# Side-chain swaps in a minibinder against Arp2/3 complex subunit 3

The target was actin-related protein 2/3 complex subunit 3.

Target sequence: MAYHSNLLSDKVIGNLAILPVKTKVKGPATMPDDATGHDIIDEALYYFKANVFFQSYEIKNETDRLFIHLTLFISECLKKLAKCGDKNQATQEIYKLAVYNVSIPGELGFGLKSIFAKPSSSSDAGKHQGNPNNDLRFVSEFLRSYLTQVRQECGQRVCTKVFFNTEDGKPSKWWISFAKRKFIG

Starting binder: SNKSFADIKPKVDDAPENSEDAELLIELSRILLSSEDGDYTDEEMERIDELIDEIDERRRERKKKKQ

In silico complex, binder last:
């Protein structure tokens, strides 16, 4: 019953769909051809309100991996923002959350174990001889840069929504009420 | 094109389990997704709260019965 992205991607790197993002944050994401449309972050924020109540999510494709990661990241943002007293503090805390120790698919911190398969071994993730570590290092560096960029943009949009037209510069009680919900839990 | 989310047919899980909560979750989701910005009427907010409370109560009761 959970909601999935309607966005399609022809580009997949390291089991993750690489989708365009409407952002001025530096990084490897391209700008969407139609900047007036929804990007993956718009979708994750819109469907978050419903998805956060579901206890299961079927992963069908690499876009779902990005979508789940962003949904979990939004939840982490709201938990931090519940403890922030103003937008300036919130902006600093969310930036730290976005860039700190970013995990990629196959790493424990990317998502719940039941959602993501680990590579069988480092020797099985690429070639066994020659330059397999260079290929894996390139993919890992690209994915960390991409996820860091997307998380930063997502965090900025969360902060904008949570502090929009609020009393005394405090975070929105409506948005913060979702911090106690446990997506896929 | 420049569609709002209200004009887009959502993609949902293909094979949800039938559960007592399915009807409540469907109704809750429709109300929550009726606004992009979280602007709900007092009546909508009250219904949201009722649905969440009922879902939480049913989940607690099922957890007790499994013990």
């Amino acid at each position: 019953m959970a909601y999935h992205s309607n966005l399609l991607s022809d580009k997949v790197i390291g089991n993750l769909a690489i989708l365009p993002v409407k952002t001025k944050v530096k990084g490897p994401a391209t700008m969407p051809d139609d900047a007036t449309g929804h990007d993956i972050i718009d979708e994750a924020l819109y469907y978050f309100k419903a998805n956060v109540f579901f206890q299961s999510y079927e992963i069908k494709n690499e876009t779902d991996r990005l979508f789940i990661h962003l949904t979990l990241f939004i939840s982490e943002c709201l938990k931090k923002l519940a403890k922030c007293g103003d937008k300036n503090q919130a902006t600093q805390e969310i930036y730290k959350l976005a860039v700190y120790n970013v995990s990629i698919p196959g790493e424990l911190g990317f998502g719940l174990k039941s959602i993501f398969a680990k590579p069988s071994s480092s020797s099985d993730a690429g070639k066994h001889q020659g330059n397999p570590n260079n290929d894996l290092r390139f993919v890992s560096e690209f994915l960390r840069s991409y996820l860091t960029q997307v998380r930063q943009e997502c965090g900025q949009r969360v902060c904008t929504k949570v502090f929009f037209n609020t009393e005394d510069g405090k975070p929105s009680k409506w948005w913060i009420s979702f911090a106690k919900r446990k997506f896929i839990g | 094109s420049n569609k709002s989310f209200a004009d887009i047919k959502p993609k949902v899980d293909d094979a949800p389990e039938n559960s007592e909560d399915a009807e409540l979750l469907i109704e809750l989701s429709r109300i929550l997704l009726s606004s992009e910005d979280g602007d709900y009427t007092d009546e909508e907010m009250e219904r949201i709260d009722e649905l969440i409370d009922e879902i939480d109560e049913r989940r607690r009761e099922r957890k007790k019965k499994k013990q």

All structures and effects described here came from computational prediction, and real binding may differ.

## 1. N2P/F5L/I8Q

This variant, with all its swaps in the binder's N-terminal loop, was predicted to be neutral. F5 had rested against target H38, D42, E43, Y46 and Y47, and the smaller leucine kept all but Y47. P2 and Q8 only grazed the target. An aromatic ring therefore seemed dispensable at position 5. The starting design remained the template, the best design so far and the basis for the next swaps.

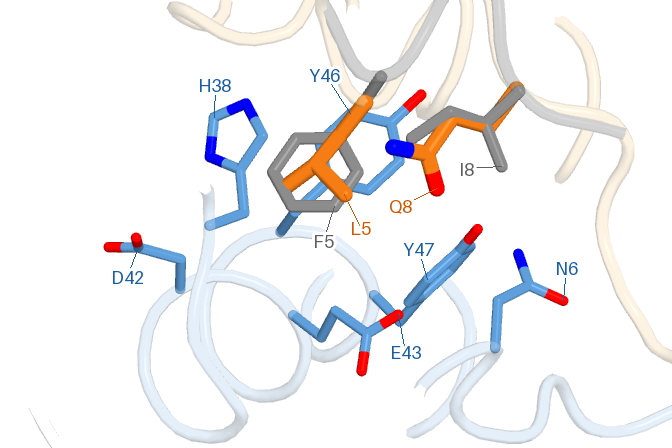
F5L and I8Q near target N6, H38, D42, E43, Y46 and Y47, with old side chains gray, new ones orange and target residues blue. Only one of the repeated predictions is pictured each time, with dashes for its possible hydrogen bonds; the description keeps to bonds found in a majority of the models.

## 2. F5M/D13A/L33H/I48V

The calculation strongly disfavored this variant. L33, in the binder's first helix, had nestled among target Y3, Y46, Y47 and A50. Histidine retained the tyrosines but lost A50, and its polar ring may have suited this hydrophobic site poorly. A13 gave up a hydrogen bond to target H4, V48 lost a faint contact with target W174, and M5 kept most of the phenylalanine's neighbors. No single swap could be blamed.

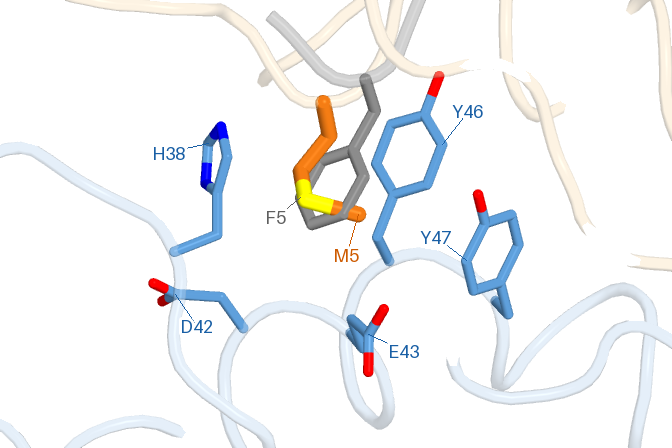
F5M beside target H38, D42, E43, Y46 and Y47.

## 3. N2P/F5L/D13S/P16G

This combination was expected to be a stronger binder, and it became the template. In the binder's long loop, D13 had sat near the like charge of target E58. Serine removed that charge while preserving hydrogen bonds to target A2 and H4. G16 surrendered proline's contact with target M1, but neighboring A15 and E17 now lay against target F54, and the A15 backbone bonded to target S56.

Since N2P/F5L had appeared in the neutral first variant, relief of repulsion and a more flexible loop were plausible explanations, although neither was tested alone.

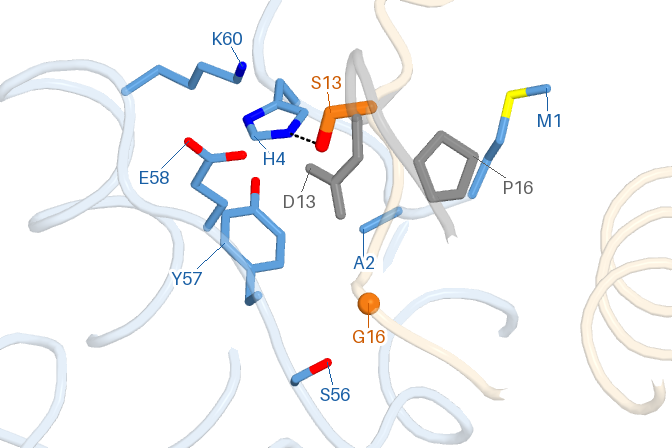
D13S and P16G with target M1, A2, H4, S56, Y57, E58 and K60.

## 4. E17L/S29D/L32I/D56I

These swaps were predicted to be severely damaging. The binder could no longer be placed reliably, so only the old contacts offered clues. In the first helix, S29 had faced target Y3, while L32 had lain against target K49, F53 and W174. Burying an aspartate or altering the leucine's branching could have disturbed that face. D56I also removed the charge that had paired with target R181.

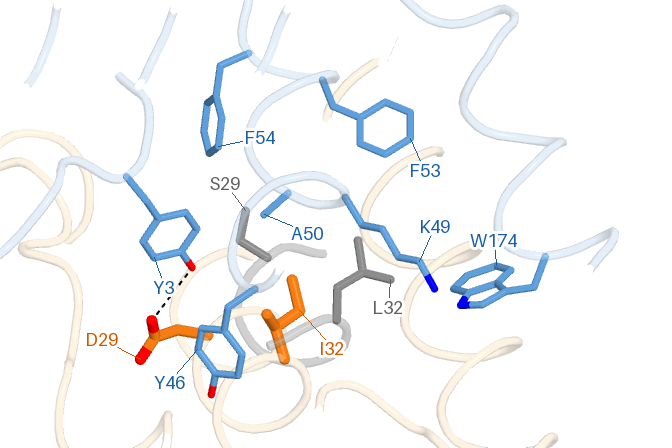
L32I and S29D with target Y3, Y46, K49, A50, F53, F54 and W174.

## 5. E17H/L32E/S35D

A much weaker binder was expected here, and no dependable binding mode emerged. L32E put a charge where leucine had met the rings of target F53 and W174, a probable desolvation cost despite the nearby target K49. The loop residues E17 and S35 had also touched the target, at F54 and K49 respectively, so their replacements may have contributed.

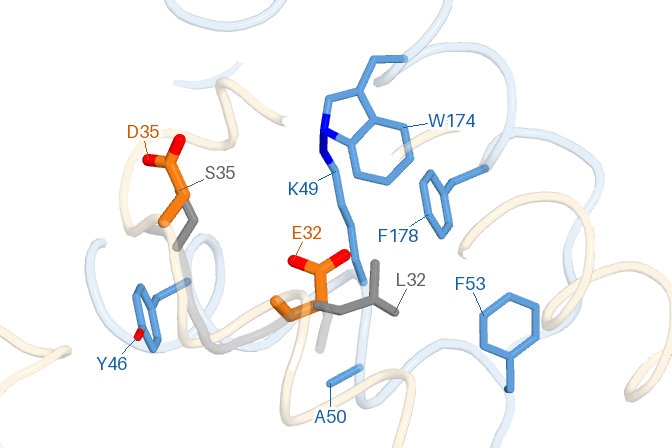
L32E and S35D with target Y46, K49, A50, F53, W174 and F178.

## 6. L5N/L28I/L32Q/M45V

This variant was heavily disfavored by the calculation, which left its position on the target uncertain. Polar amides replaced L5 and L32, while β-branched residues replaced L28 and M45, the helical partners of target F53 and W174 respectively. Isoleucine, glutamate and glutamine at position 32 had now all accompanied large predicted losses. This suggested a need for both the shape and the hydrophobicity of leucine, though other swaps were always present.

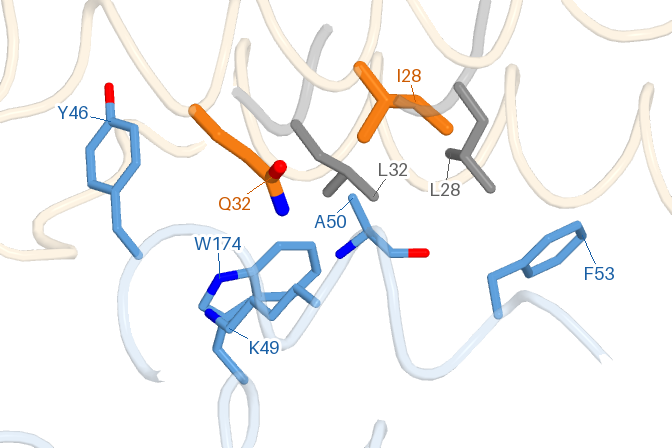
L32Q and L28I with target Y46, K49, A50, F53 and W174.

## 7. L5Y/K9R/D56E

These swaps were predicted to be highly deleterious. Binder Y5 reached target Y47 and hydrogen-bonded to target H38, and E56 preserved the salt bridge to target R181. However, R9 lacked the backbone bond that K9 had made to target N6, and binder K3 lost its own to target H38. The loop may have been unsettled, but the contacts did not fully explain so large an effect.

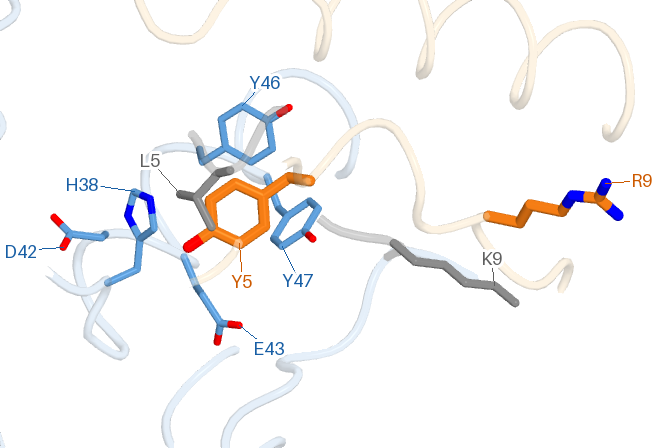
The L5Y/K9R variant near target H38, D42, E43, Y46 and Y47.

## 8. A6V/A22I/G38D

The calculation favored this variant, which was carried forward as the template. G38, in the loop between the binder's helices, had scarcely reached target K49. Aspartate formed a salt bridge with that lysine and both hydrogen-bonded to and leaned on target W174. V6 turned alanine's glancing contact with target Y46 into firmer packing, while position 22 stayed off the interface. The new charge pair was an attractive explanation, but its share could not be separated.

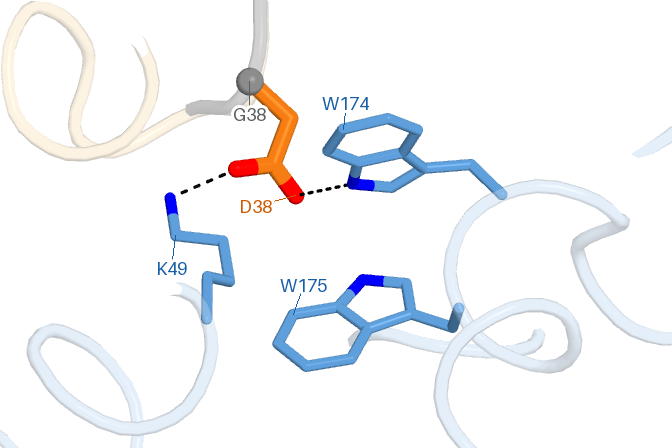
G38D beside target K49, W174 and W175.

## 9. K3L/L25I/L33H

This variant was expected to be a far weaker binder. Binder L3 kept the backbone bond to target H38, and I25 still covered target F53 and F54. H33, however, held only target Y46, relinquishing leucine's contacts with target Y3, Y47 and A50. Nearby, binder L32 left target F53. This second large decline with histidine strengthened the inference that position 33 needed a nonpolar side chain.

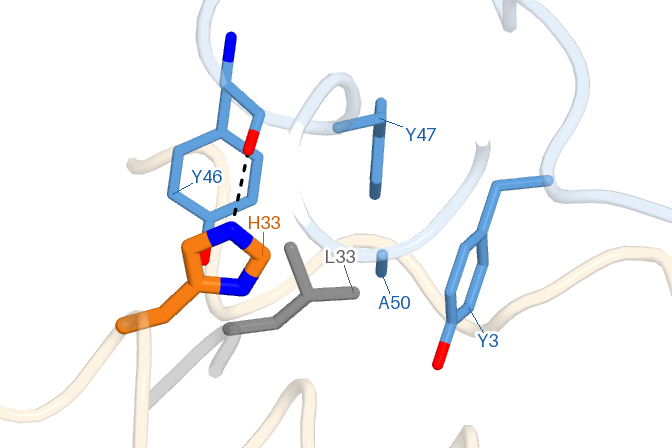
L33H with target Y3, Y46, Y47 and A50.

## 10. S4D/L25Y/M45F

These swaps were predicted to be tolerated, with no clear gain, and the template was kept. In the first helix, Y25 retained target F54 but not F53. In the second, F45 took over methionine's contact with target W174. Binder D4, like serine, merely brushed target H38. Both helical positions apparently had room for a ring against the target's aromatic surface.

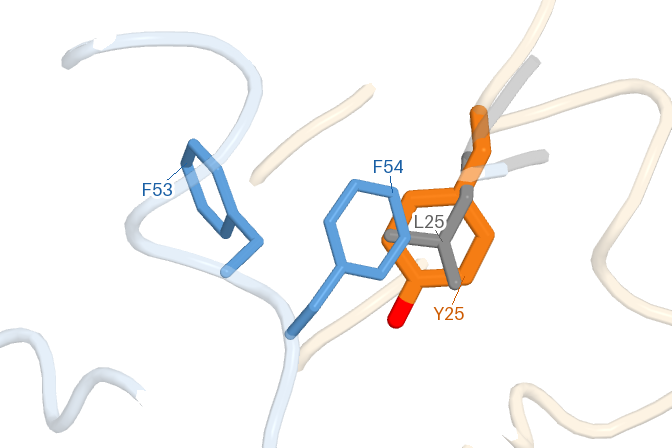
L25Y beside target F53 and F54.

## 11. V12Y/I26L/K66Q

The predicted effect was neutral, leaving the template in place. The larger loop residue Y12 kept target Y3 and traded target M1 for A2 and F54. L26 lost isoleucine's contact with target M1, and position 66 remained away from the target. Gains and losses may simply have balanced.

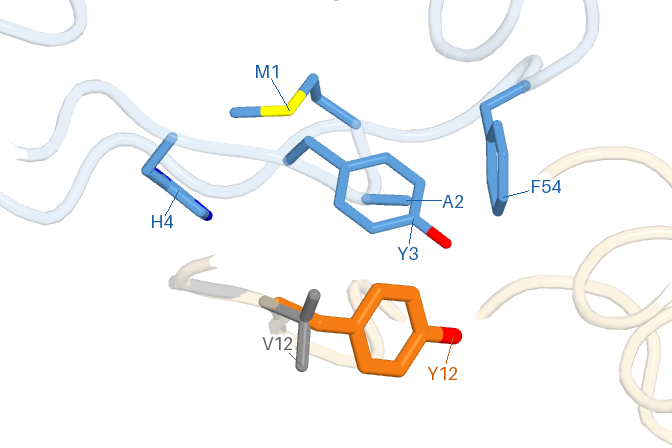
V12Y with target M1, A2, Y3, H4 and F54.

## 12. L25Y/I52V/R59Q

The calculation neither favored nor disfavored this variant, so the template stood. Y25 this time touched both target F53 and F54, and the shorter V52, in the second helix, still reached F53. Q59 lost arginine's hydrogen bond to the backbone of target F53 and most of its contact with target Q55. Those interactions seemed less important than keeping the phenylalanines covered.

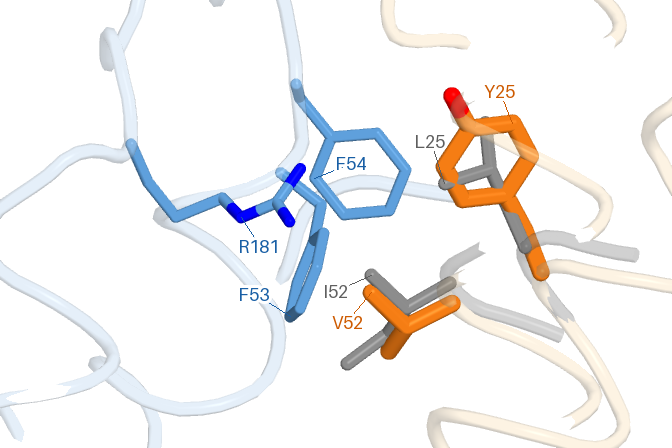
L25Y and I52V with target F53, F54 and R181.

## 13. S29E/R30Y/L33I

This trio in the first helix was predicted to be very damaging, and it yielded no trustworthy arrangement of the complex. R30 had made no lasting target contact. S29E introduced a longer, charged side chain beside target Y3, and L33I moved a branch toward the backbone at the tyrosine-lined site. Either could have spoiled the fit; hydrophobicity alone might not have sufficed at position 33.

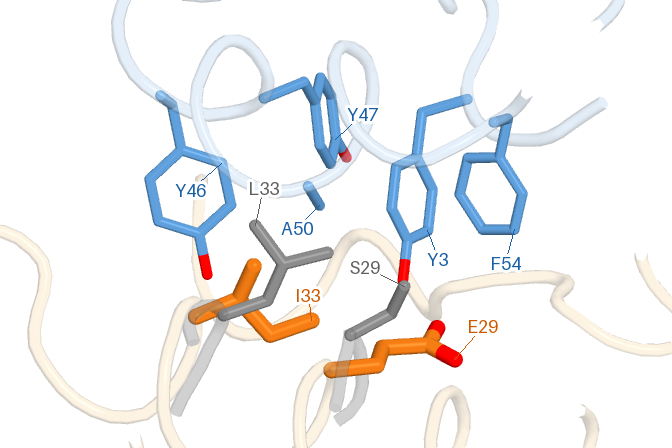
L33I and S29E with target Y3, Y46, Y47, A50 and F54.

## 14. K3Y/P10A/S13W

A markedly weaker binder was expected from these loop swaps. P10 had fitted against target Y3 and Y47, and S13 had bonded to target A2 and H4, but neither replacement kept a stable contact. The binder's new tyrosine settled on target Y46 and Y47, while binder L5 left target H38, D42 and E43. The loop appeared to have rearranged, with the new aromatic packing insufficient to compensate.

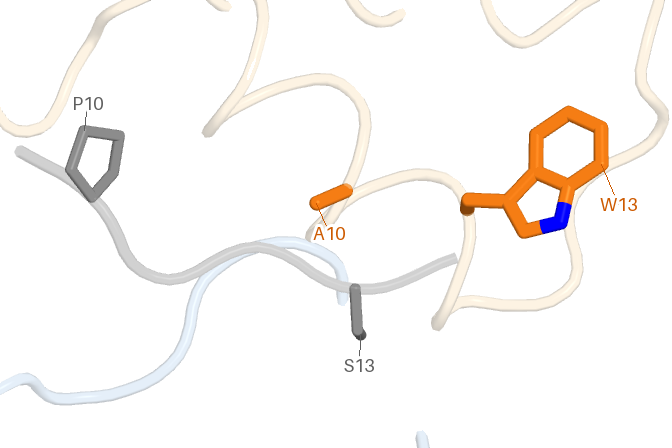
S13W and P10A, with the old binder overlaid on the new pose and no target residue close enough to draw.

## 15. S4Y/P10Q/L33Y

The calculation sharply disfavored this combination. Y33 added contacts with target K49 and the backbone of target Y47, but lost target Y3. Binder Y4 moved onto target Y46 and Y47, Q10 lost the proline's contacts, and binder K3 and L5 both left target H38. The added rings may have competed with the loop for the same surface.

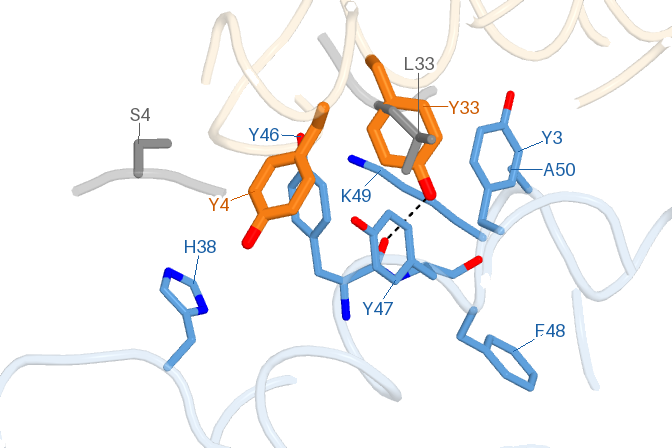
L33Y and S4Y with target Y3, H38, Y46, Y47, F48, K49 and A50.

## 16. L5E/G16T/S35E

These swaps were predicted to be deleterious. The binder shifted, and E5 retained none of leucine's contacts, plausibly because target D42 and E43 repelled the new carboxylate. Binder V6 and P10 lost their packing on target Y46 and Y3 respectively. T16 made no lasting contact, and E35 lacked serine's backbone bond to target K49.

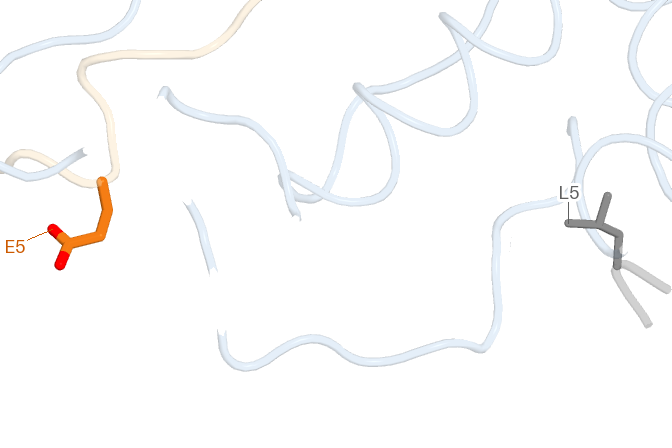
L5E, with the old binder overlaid on the new pose and no target residue near enough to draw.

## 17. V12I/E17Y/L33Y

This variant was expected to bind much more weakly. Y33 touched all of leucine's partners and also target K49, yet the long loop loosened: I12 left target M1 and Y3, and Y17 lost target F54. As in variant 15, a bulky residue at position 33 coincided with lost loop contacts, although the accompanying loop swaps could also have been responsible.

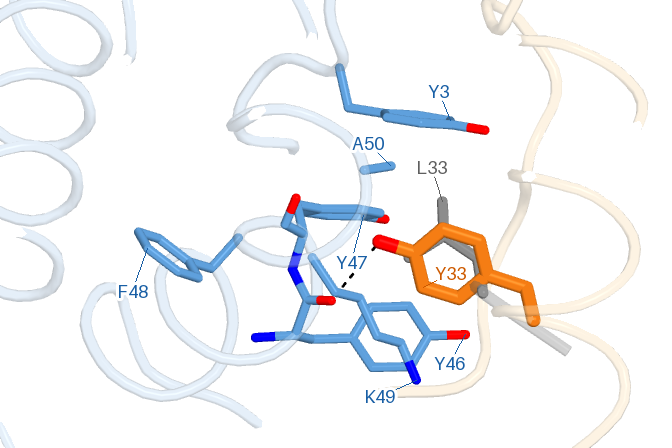
L33Y with target Y3, Y46, Y47, F48, K49 and A50.

## 18. S13H/S29W/R30F

The predicted effect was severely deleterious. W29 spread beyond serine's contact with target Y3 to target M1, A50 and F54, while F30 stayed off the interface. H13 lost the hydrogen bonds to target A2 and H4. The tryptophan may have crowded the target's N-terminus, or histidine may have fitted the loop poorly.

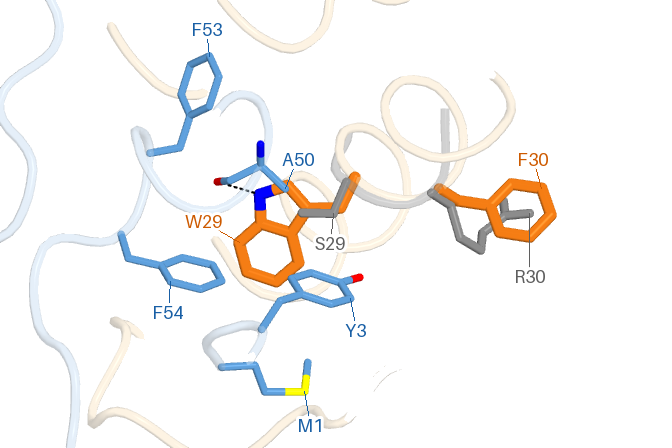
S29W and R30F with target M1, Y3, A50, F53 and F54.

## The resulting design

Variant 8 was the best overall, carrying N2P/F5L/A6V/D13S/P16G/A22I/G38D. It was expected to be a stronger binder than the starting design, and its interface was modelled with confidence.

Final binder: SPKSLVDIKPKVSDAGENSEDIELLIELSRILLSSEDDDYTDEEMERIDELIDEIDERRRERKKKKQ

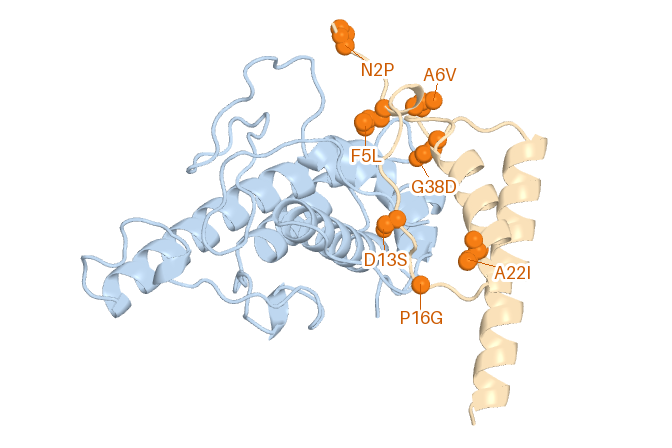
The final complex, with the target pale blue, the binder pale orange and side chains that differ from the start as orange spheres.

## What the target wants from a binder

The predictions favored a first helix with L32 against target K49, F53 and W174, L33 among target Y3, Y46, Y47 and A50, and a small, uncharged S29 beside target Y3. Every variant altering one of these positions fared much worse, though each carried other swaps too. Surrounding hydrophobic positions were more forgiving, accepting tyrosine at 25, phenylalanine at 45 and valine at 52.

In the long loop, the calculation favored leucine or phenylalanine at 5, proline at 10 and a small, uncharged hydrogen-bonding residue at 13, preserving the backbone pairing with target A2 and H4. Valine at 6 and glycine at 16 belonged to favored combinations. The best design also set acidic D38 and D56 opposite target K49 and R181.

The predictions argued against negative charge near target D42, E43 and E58, against polar or β-branched replacements for the central leucines, and against bulky rings at 13, 29 or 33. Extra contacts at one position were repeatedly outweighed in variants whose long loop lost its hold.